The starting design is a 68-residue helical minibinder aimed at a DUF4232 domain-containing protein from Actinosynnema.

Target sequence: MSSPRTTTGRALATAAAAAVALGTATAGTASAEALPECGADRLTARVDEVPWAPEPGVRLFAFGVDRTFGPACAIVGGELRDVRFHAGDGSVLDVPLTSSAQPPHEVIERDPAQAFLSAFDTGAGPYPAVTVSFTMPALDVRLTVPWPSALHGPVRLGALKGQAG

Starting design: MDEELEKKMKSIFKRVEKVTGKYDTEDLLKKAKKLFKKAIEKDGNEEDGEIVLYALMDYFENKLKDAQ

A model of the two together, with the target as the first chain:
């Protein structure tokens, strides 16, 4: 039995607040339990060229990242890091790249997570890119995917984000 | 095509036209709708059509940022 009830009148108010904090971990607190971020074995990625040139000398590419079948995990958006284009022999091509991303680390609810690259043919290239590699924004997961077509530069790459916003 | 997505595109194209003076909003909308239809016809998937629209919006939003 708890201590004297008169004294516990104040302690009950304090204990009730503490008990509410301890005992209110219900289904409502499921939002506080973050899913683990998807490791490399839970992600698949691809790059597709968008089949429209918005202006002469500009080509658009869509980076897509999807979750594979498996236990629930989160994709966190933001700046794709350490982006490198590779030739057929694996060597890194010196493609001038800028990021237009700010690093908002937001959970992306629906597949695909997407980032868009603009390639500007202003005299840099063509580069014989065969693949592109990059690190996910929040987790040190590195992905390598085929590059779909000829590449000129410089290039600008936006943030990985969800398409609902 | 999603009506909310179309409204969002139109808003972006109007702002780009006003700020840059280089584009016709109705022409951009016609091109976007045509590309959306072509993407769906090729793959039969509305999601692939939407990717084209998202890419166009991202490009023109970046153009607005550059013009500021």

The binder lays its third helix across the target's strands and neighboring loops. On that helix, Y54, A55 and D58 rest on target F116, while Y59 lies among target P54, E55, V58, L60 and F120. Binder L56 and F60, along with L35 from the second helix, meet the target's loop residue W52.

Polar contacts border this surface. Binder Y23 and Y59 hydrogen-bond to target E55, and binder D58, K63 and D66 form salt bridges with target K161, E55 and R156, respectively. All structures and binding outcomes here are computed, and none is measured. Each design makes replacements in the reference, meaning the best binder so far, and is compared with it.

## Design 1: K31N+F60L

Predicted affinity is lower with K31N+F60L. Binder position 31 has no steady contact in either form, but F60 rests on target W52, and the smaller leucine does not keep that contact. The pose shifts, and binder Y23 loses its hydrogen bond to target E55. Removing the ring is a plausible cause, although it is not tested alone.

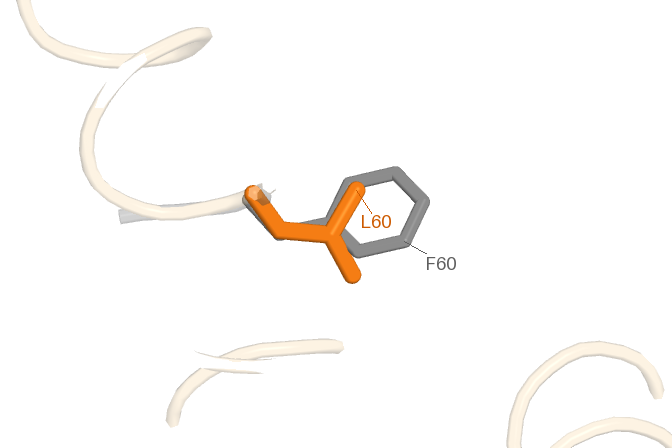
F60L, with the old binder laid onto the new pose and no target residue near enough to draw; close-ups show old side chains in gray, new ones in orange and target residues in blue. Throughout, dashed lines are the polar contacts of just the one model drawn; the text follows the consensus of the predictions, so the two can differ.

## Design 2: K8Q

K8Q is predicted to be harmless. The lysine, on the binder's first helix, only grazes target G165, and glutamine finds no steady partner. There seems to be little here to gain or lose, and the starting design remains the reference.

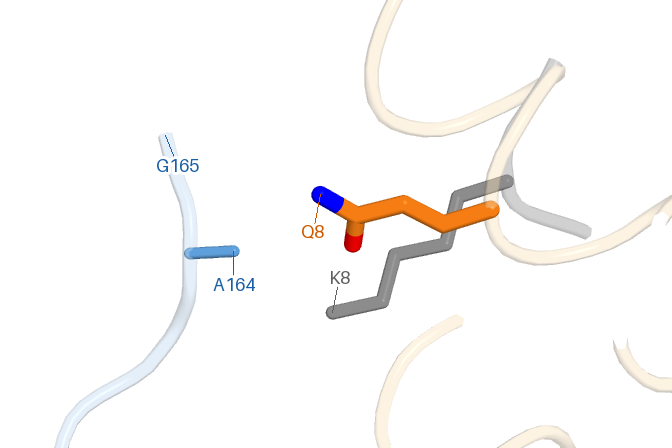
K8Q beside target A164 and G165.

## Design 3: D58Q

With D58Q, predicted affinity decreases. Glutamine still lies against target F116 but, being neutral, cannot make the aspartate's salt bridge with target K161. That loss is the visible difference, though the cost could also come from fitting a longer side chain against the target. D58 stays.

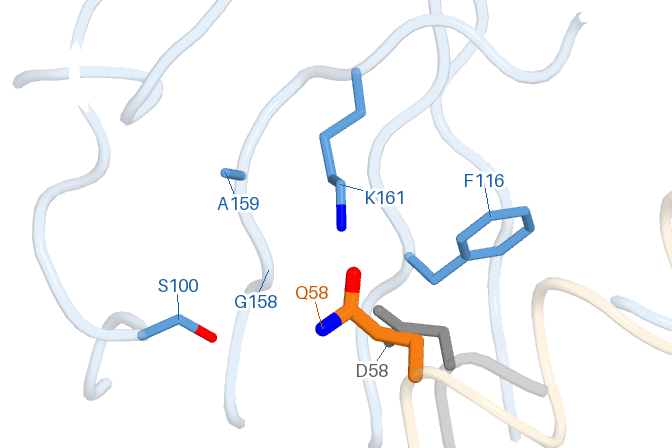
D58Q near target F116, G158 and K161.

## Design 4: L35F+Y59A

Predicted affinity is much lower for L35F+Y59A. Binder F35 meets target W52 just as leucine does. Alanine at 59, however, reaches only target L60, giving up the tyrosine's packing on P54, E55, V58 and F120 and its hydrogen bond to E55. The emptied space probably explains the drop, which new contacts from binder K31 and V52 do not offset. Neither replacement is kept.

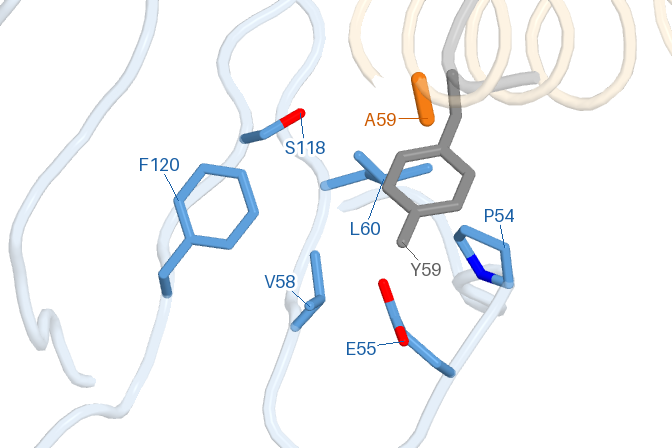
Y59A among target P54, E55, V58, L60 and F120.

## Design 5: E47H+K63F

The pair E47H+K63F is predicted to be harmful. Binder position 47 makes no steady contact before or after. At 63, a lysine paired with target E55 becomes a phenylalanine that hardly reaches it, and binder Y59 also stops packing against E55. This acidic loop residue appears to prefer a charged partner to a nonpolar ring, though E47H may contribute too.

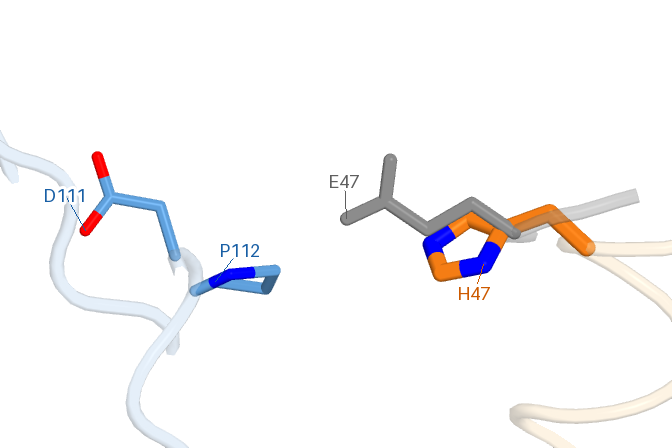
E47H with target D111 and P112.

## Design 6: L35Y

Predicted affinity increases with L35Y. Tyrosine keeps the contact with target W52, offering the indole a broad aromatic surface and adding a hydroxyl near the loop backbone. Elsewhere, binder V52 now rests on target V50, binder F60 on target P54, and binder Y54 hydrogen-bonds to the backbone of target A164. These gains suggest that the whole binder seats better. This design becomes the reference.

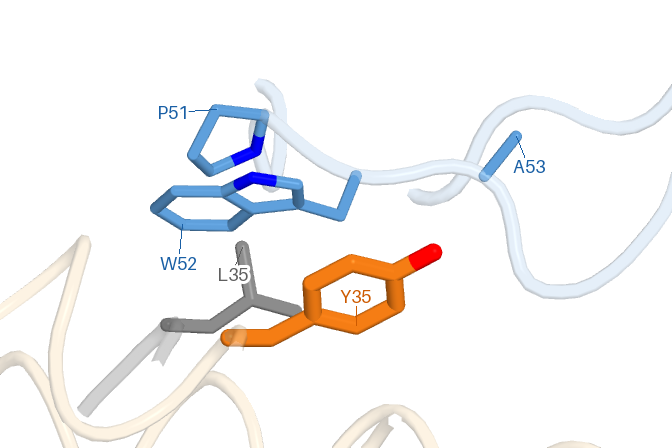
L35Y beside target P51, W52 and A53.

## Design 7: N62R

N62R leaves predicted affinity about the same. Arginine lies along target R156 as asparagine does, but brings a like charge close to it. Any repulsion may be softened by solvent or balanced by the packing. The reference keeps N62.

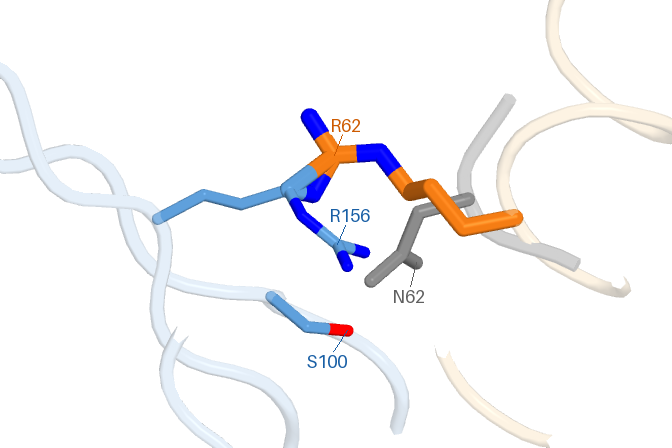
N62R next to target S100 and R156.

## Design 8: I51L+K65E

Predicted affinity is higher with I51L+K65E. Binder I51 only skims target A62, Q114 and F116, whereas leucine, branching farther from the backbone, settles onto A62 and F116. Binder K65 merely brushes target Q102, while glutamate forms a salt bridge with target R156 and a hydrogen bond to the backbone of A101. Binder N62 also gains a hydrogen bond to R156.

Both replacements make chemical sense, one adding nonpolar contact and the other a complementary charge, so the credit cannot be divided. Both enter the reference.

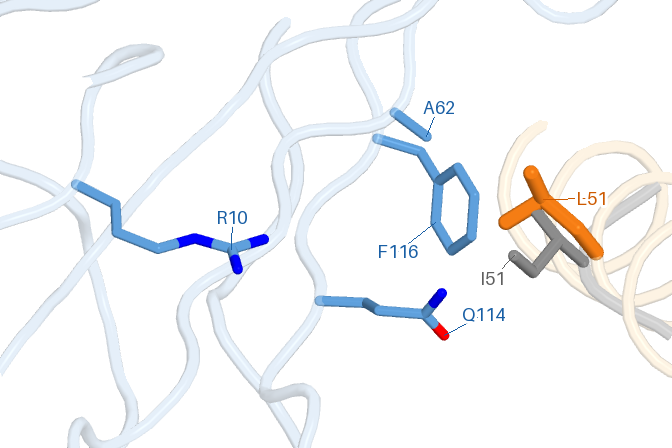
I51L against target A62, Q114 and F116.

## Design 9: E50Q+L56I

E50Q+L56I lowers predicted affinity. Binder position 50 has no steady contact either way. L56 lies on target P54 in the reference, and isoleucine meets target W52 instead. Its branch near the backbone may suit this space, or the helix, less well, but the contacts alone do not settle the cause.

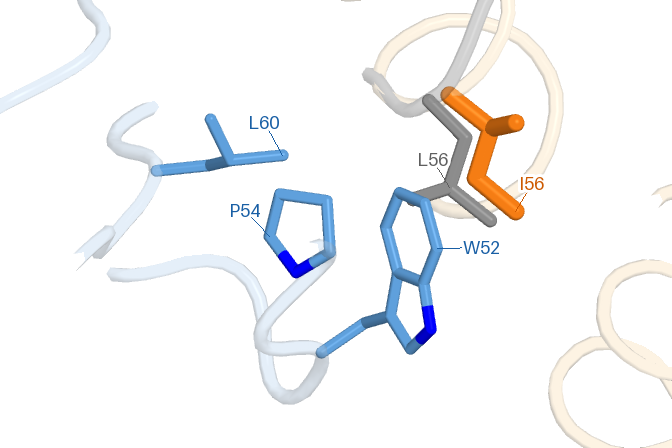
L56I with target W52, P54 and L60.

## Design 10: Y35R+V52G

For Y35R+V52G, predicted affinity decreases. By this stage binder Y35 both packs against target W52 and hydrogen-bonds to the backbone of A53, and arginine preserves both interactions. Glycine at binder position 52 loses most of the valine's contact with the same tryptophan and is also a poor helix former. That makes V52G the likelier culprit, without clearing Y35R. The reference is unchanged.

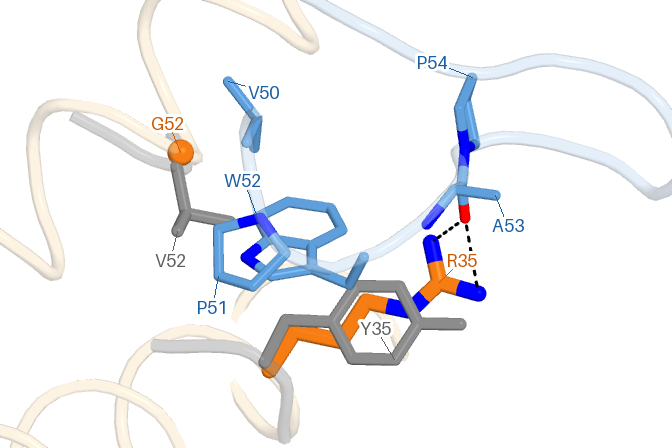
Y35R+V52G along target V50, P51, W52, A53 and P54.

## Design 11: Y59H+E65D

Y59H+E65D is predicted to be harmless. Histidine retains the tyrosine's packing on target P54, V58, L60 and F120, and hydrogen-bonds to E55 and S118. A smaller polar ring thus seems able to serve here.

The shorter aspartate at 65 gives up the bonds to target R156 and A101, and binder D58 loses its salt bridge with target K161. Either these links matter little or gains and losses cancel. Neither replacement is carried forward.

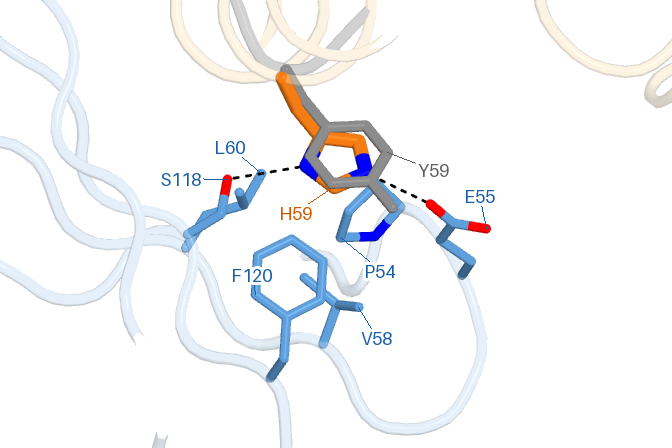
Y59H among target P54, E55, V58, L60, S118 and F120.

## Design 12: N62D

Predicted affinity holds steady with N62D. Aspartate turns the asparagine's hydrogen bond with target R156 into a salt bridge, but binder E65 loses its own bridge to that arginine. The new acid appears simply to take over an existing pairing, and N62 stays.

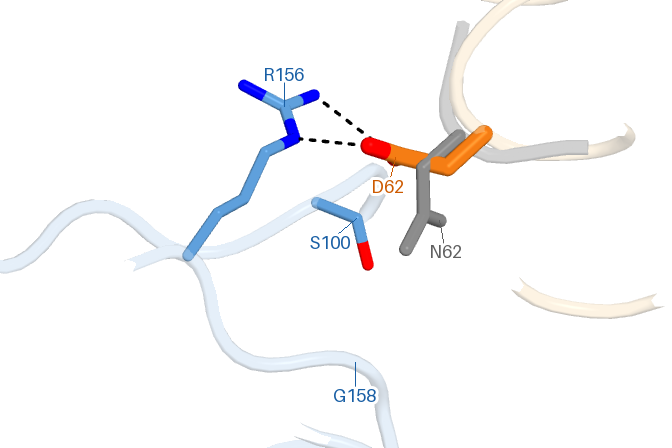
N62D near target S100, R156 and G158.

## Design 13: D58I+Y59W

Predicted affinity is far lower with D58I+Y59W. The complex cannot be modelled with confidence, so the new contacts are unknown. Isoleucine removes the charge facing target K161 and puts a branched group by F116, while tryptophan may be too large for the space binder Y59 fills between target P54 and F120. Either could be responsible, and both are dropped.

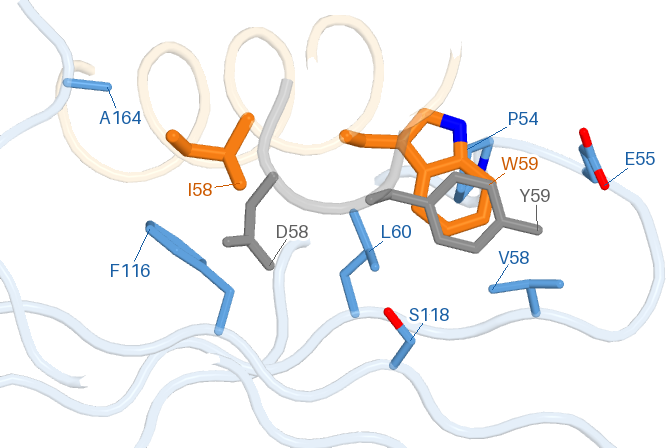
D58I+Y59W with target P54, E55, V58, L60 and F116.

## Design 14: N62Q

N62Q makes little difference to predicted affinity. Glutamine trades the contacts with target R156 for a hydrogen bond to the backbone of target F116, and binder Y54 gains one to the backbone of target Q163. Position 62 seems to accept varied polar side chains without rewarding any, so the reference stands.

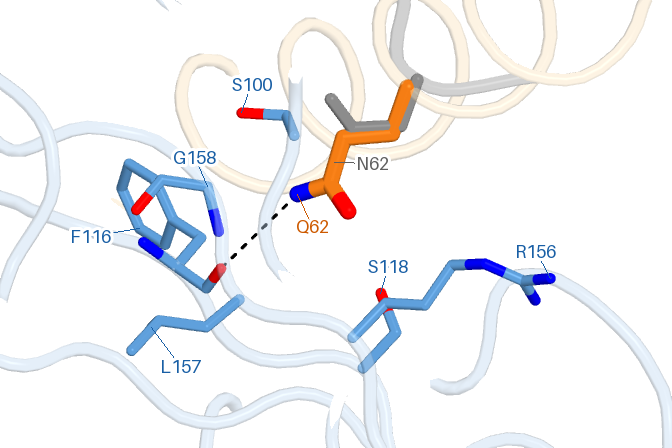
N62Q near target F116, S118 and R156.

## Design 15: E61R

The charge reversal E61R is predicted to be harmless. Binder E61 has a salt bridge with target K161, and arginine puts a positive charge there instead. Binder D58 loses its bridge to K161 as well. The lack of a penalty suggests that these pairings contribute little, perhaps because water competes for them. E61 is retained.

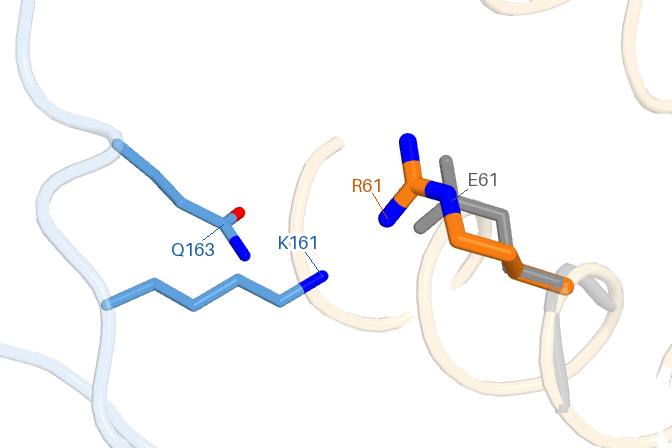
E61R beside target K161 and Q163.

## Design 16: E50R+D58S

Predicted affinity increases with E50R+D58S. Binder position 50 still has no steady contact. Serine at 58 stays against target F116 while giving up the salt bridge to K161. Farther along the helix, binder E65 gains packing and a hydrogen bond with target S100, and binder N62 loses its hydrogen bond to target R156.

Glutamine at 58 also lacks the bridge and is predicted to be harmful, so size may matter more than charge here, with serine letting the helix settle more comfortably. E50R could also act through overall charge or helix stability. The pair goes into the reference.

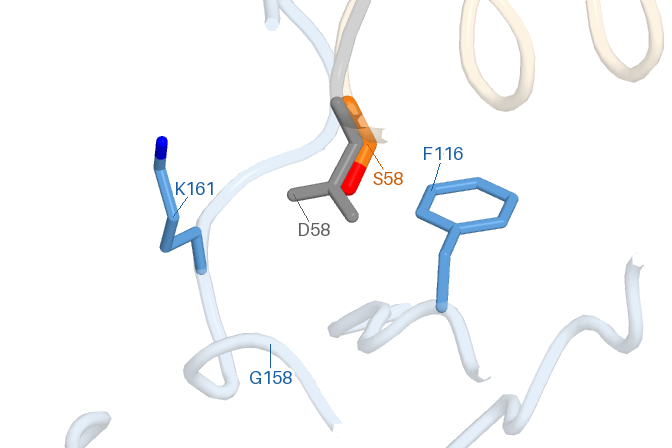
D58S with target F116, G158 and K161.

## Design 17: K8Q+A39F

Predicted affinity is lower for K8Q+A39F. Binder position 8 only brushes target A164 in either form. A39 barely reaches target W52, and phenylalanine makes a new contact with target P51. Meanwhile binder K38 comes off W52, and binder L56 moves from target P54 to W52. Since K8Q alone is predicted to be harmless on an earlier reference, the ring probably does the damage by disturbing the fit around this loop.

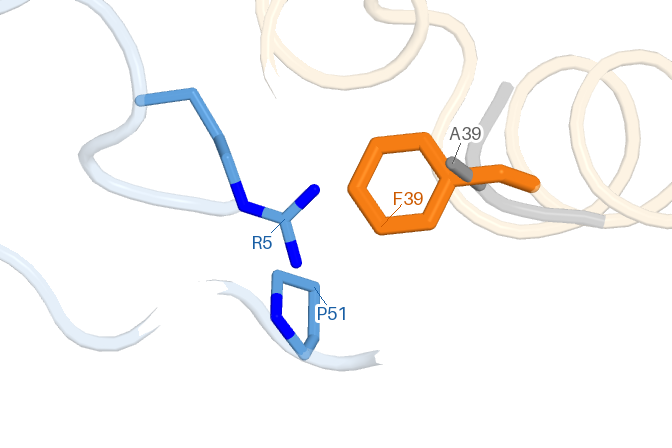
A39F with target R5 and P51, the old binder laid onto the new pose.

## Design 18: L51F

L51F sharply decreases predicted affinity. Leucine fits against target A62 and F116. Phenylalanine keeps A62, leaves F116 and spreads over target R46, D48, G64, P112 and Q114, with a backbone hydrogen bond to Q114.

The pose shifts, pulling binder K38 off target W52, binder Y54 off target F116 and binder A55 off target V50. The ring seems too large for the original fit, so its wider contacts come at the expense of other packing. L51 stays.

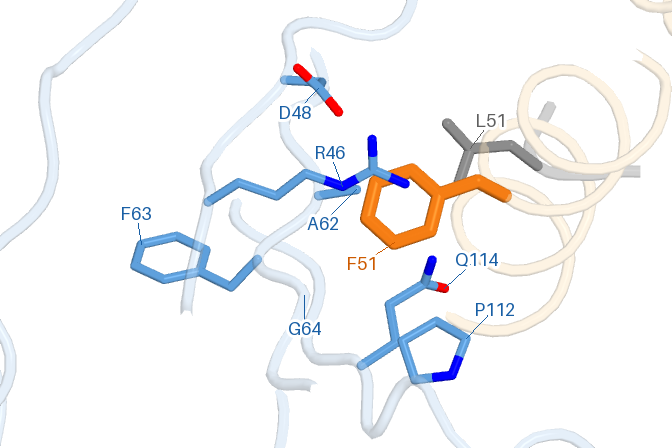
L51F among target R46, D48, A62, G64, P112 and Q114.

## Design 19: A39F+N62G

A39F+N62G is predicted to be harmful. Binder F39 again meets target P51, K38 again leaves target W52, and L56 again moves off target P54. Glycine at 62 loses most of the contact with target R156, and binder E65, though now packed against R156, loses its hydrogen bond to target A101. The repeated rearrangement points toward A39F, but a glycine in the helix may add its own cost. Neither is kept.

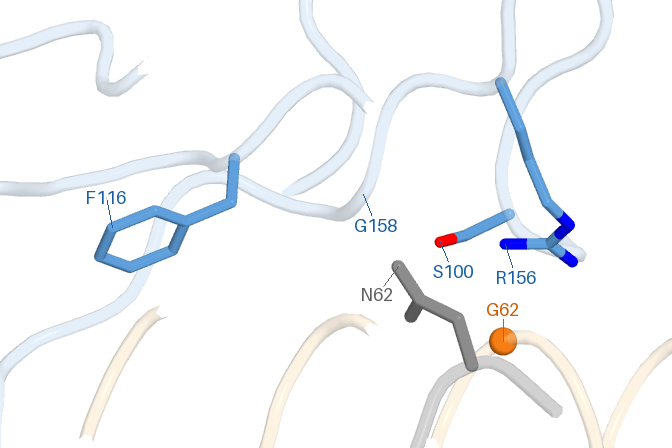
N62G near target S100, F116, R156 and G158.

## The resulting binder

The best binder is design 16, which carries L35Y+E50R+I51L+D58S+K65E. Its predicted affinity is much higher than that of the starting design, and its interface is modelled with confidence.

Final sequence: MDEELEKKMKSIFKRVEKVTGKYDTEDLLKKAKKYFKKAIEKDGNEEDGRLVLYALMSYFENKLEDAQ

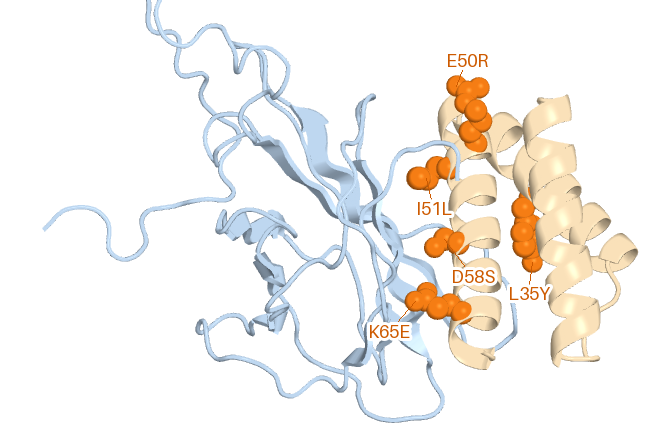
The whole final complex, with the target in pale blue, the binder in pale orange and side chains that differ from the start as orange spheres.

## What the target wants

The predictions favor a helix fitted closely to the nonpolar surface around target F116, L60 and F120. Binder position 59 suits a ring that can also hydrogen-bond to target E55, either tyrosine or histidine. Around F116, the best design has leucine at binder position 51, tyrosine at 54, alanine at 55 and a small serine at 58. Against the target's W52–P54 loop, the predictions favor binder Y35, supported by K38, V52, L56 and F60.

Among polar contacts, the favored arrangement has binder Y23 and K63 facing target E55, and binder E65 and D66 near target R156. Charge pairing with target K161 appears dispensable, and binder position 62 accepts several polar residues.

The predictions argue against phenylalanine at binder position 51 and glutamine at 58. Less certainly, since these come only in pairs, they disfavor bulk at 39, alanine or tryptophan at 59, isoleucine at 56 or 58, leucine at 60, phenylalanine at 63 and glycine in the third helix. Overall, they favor side chains sized to preserve the packing around both target F116 and W52.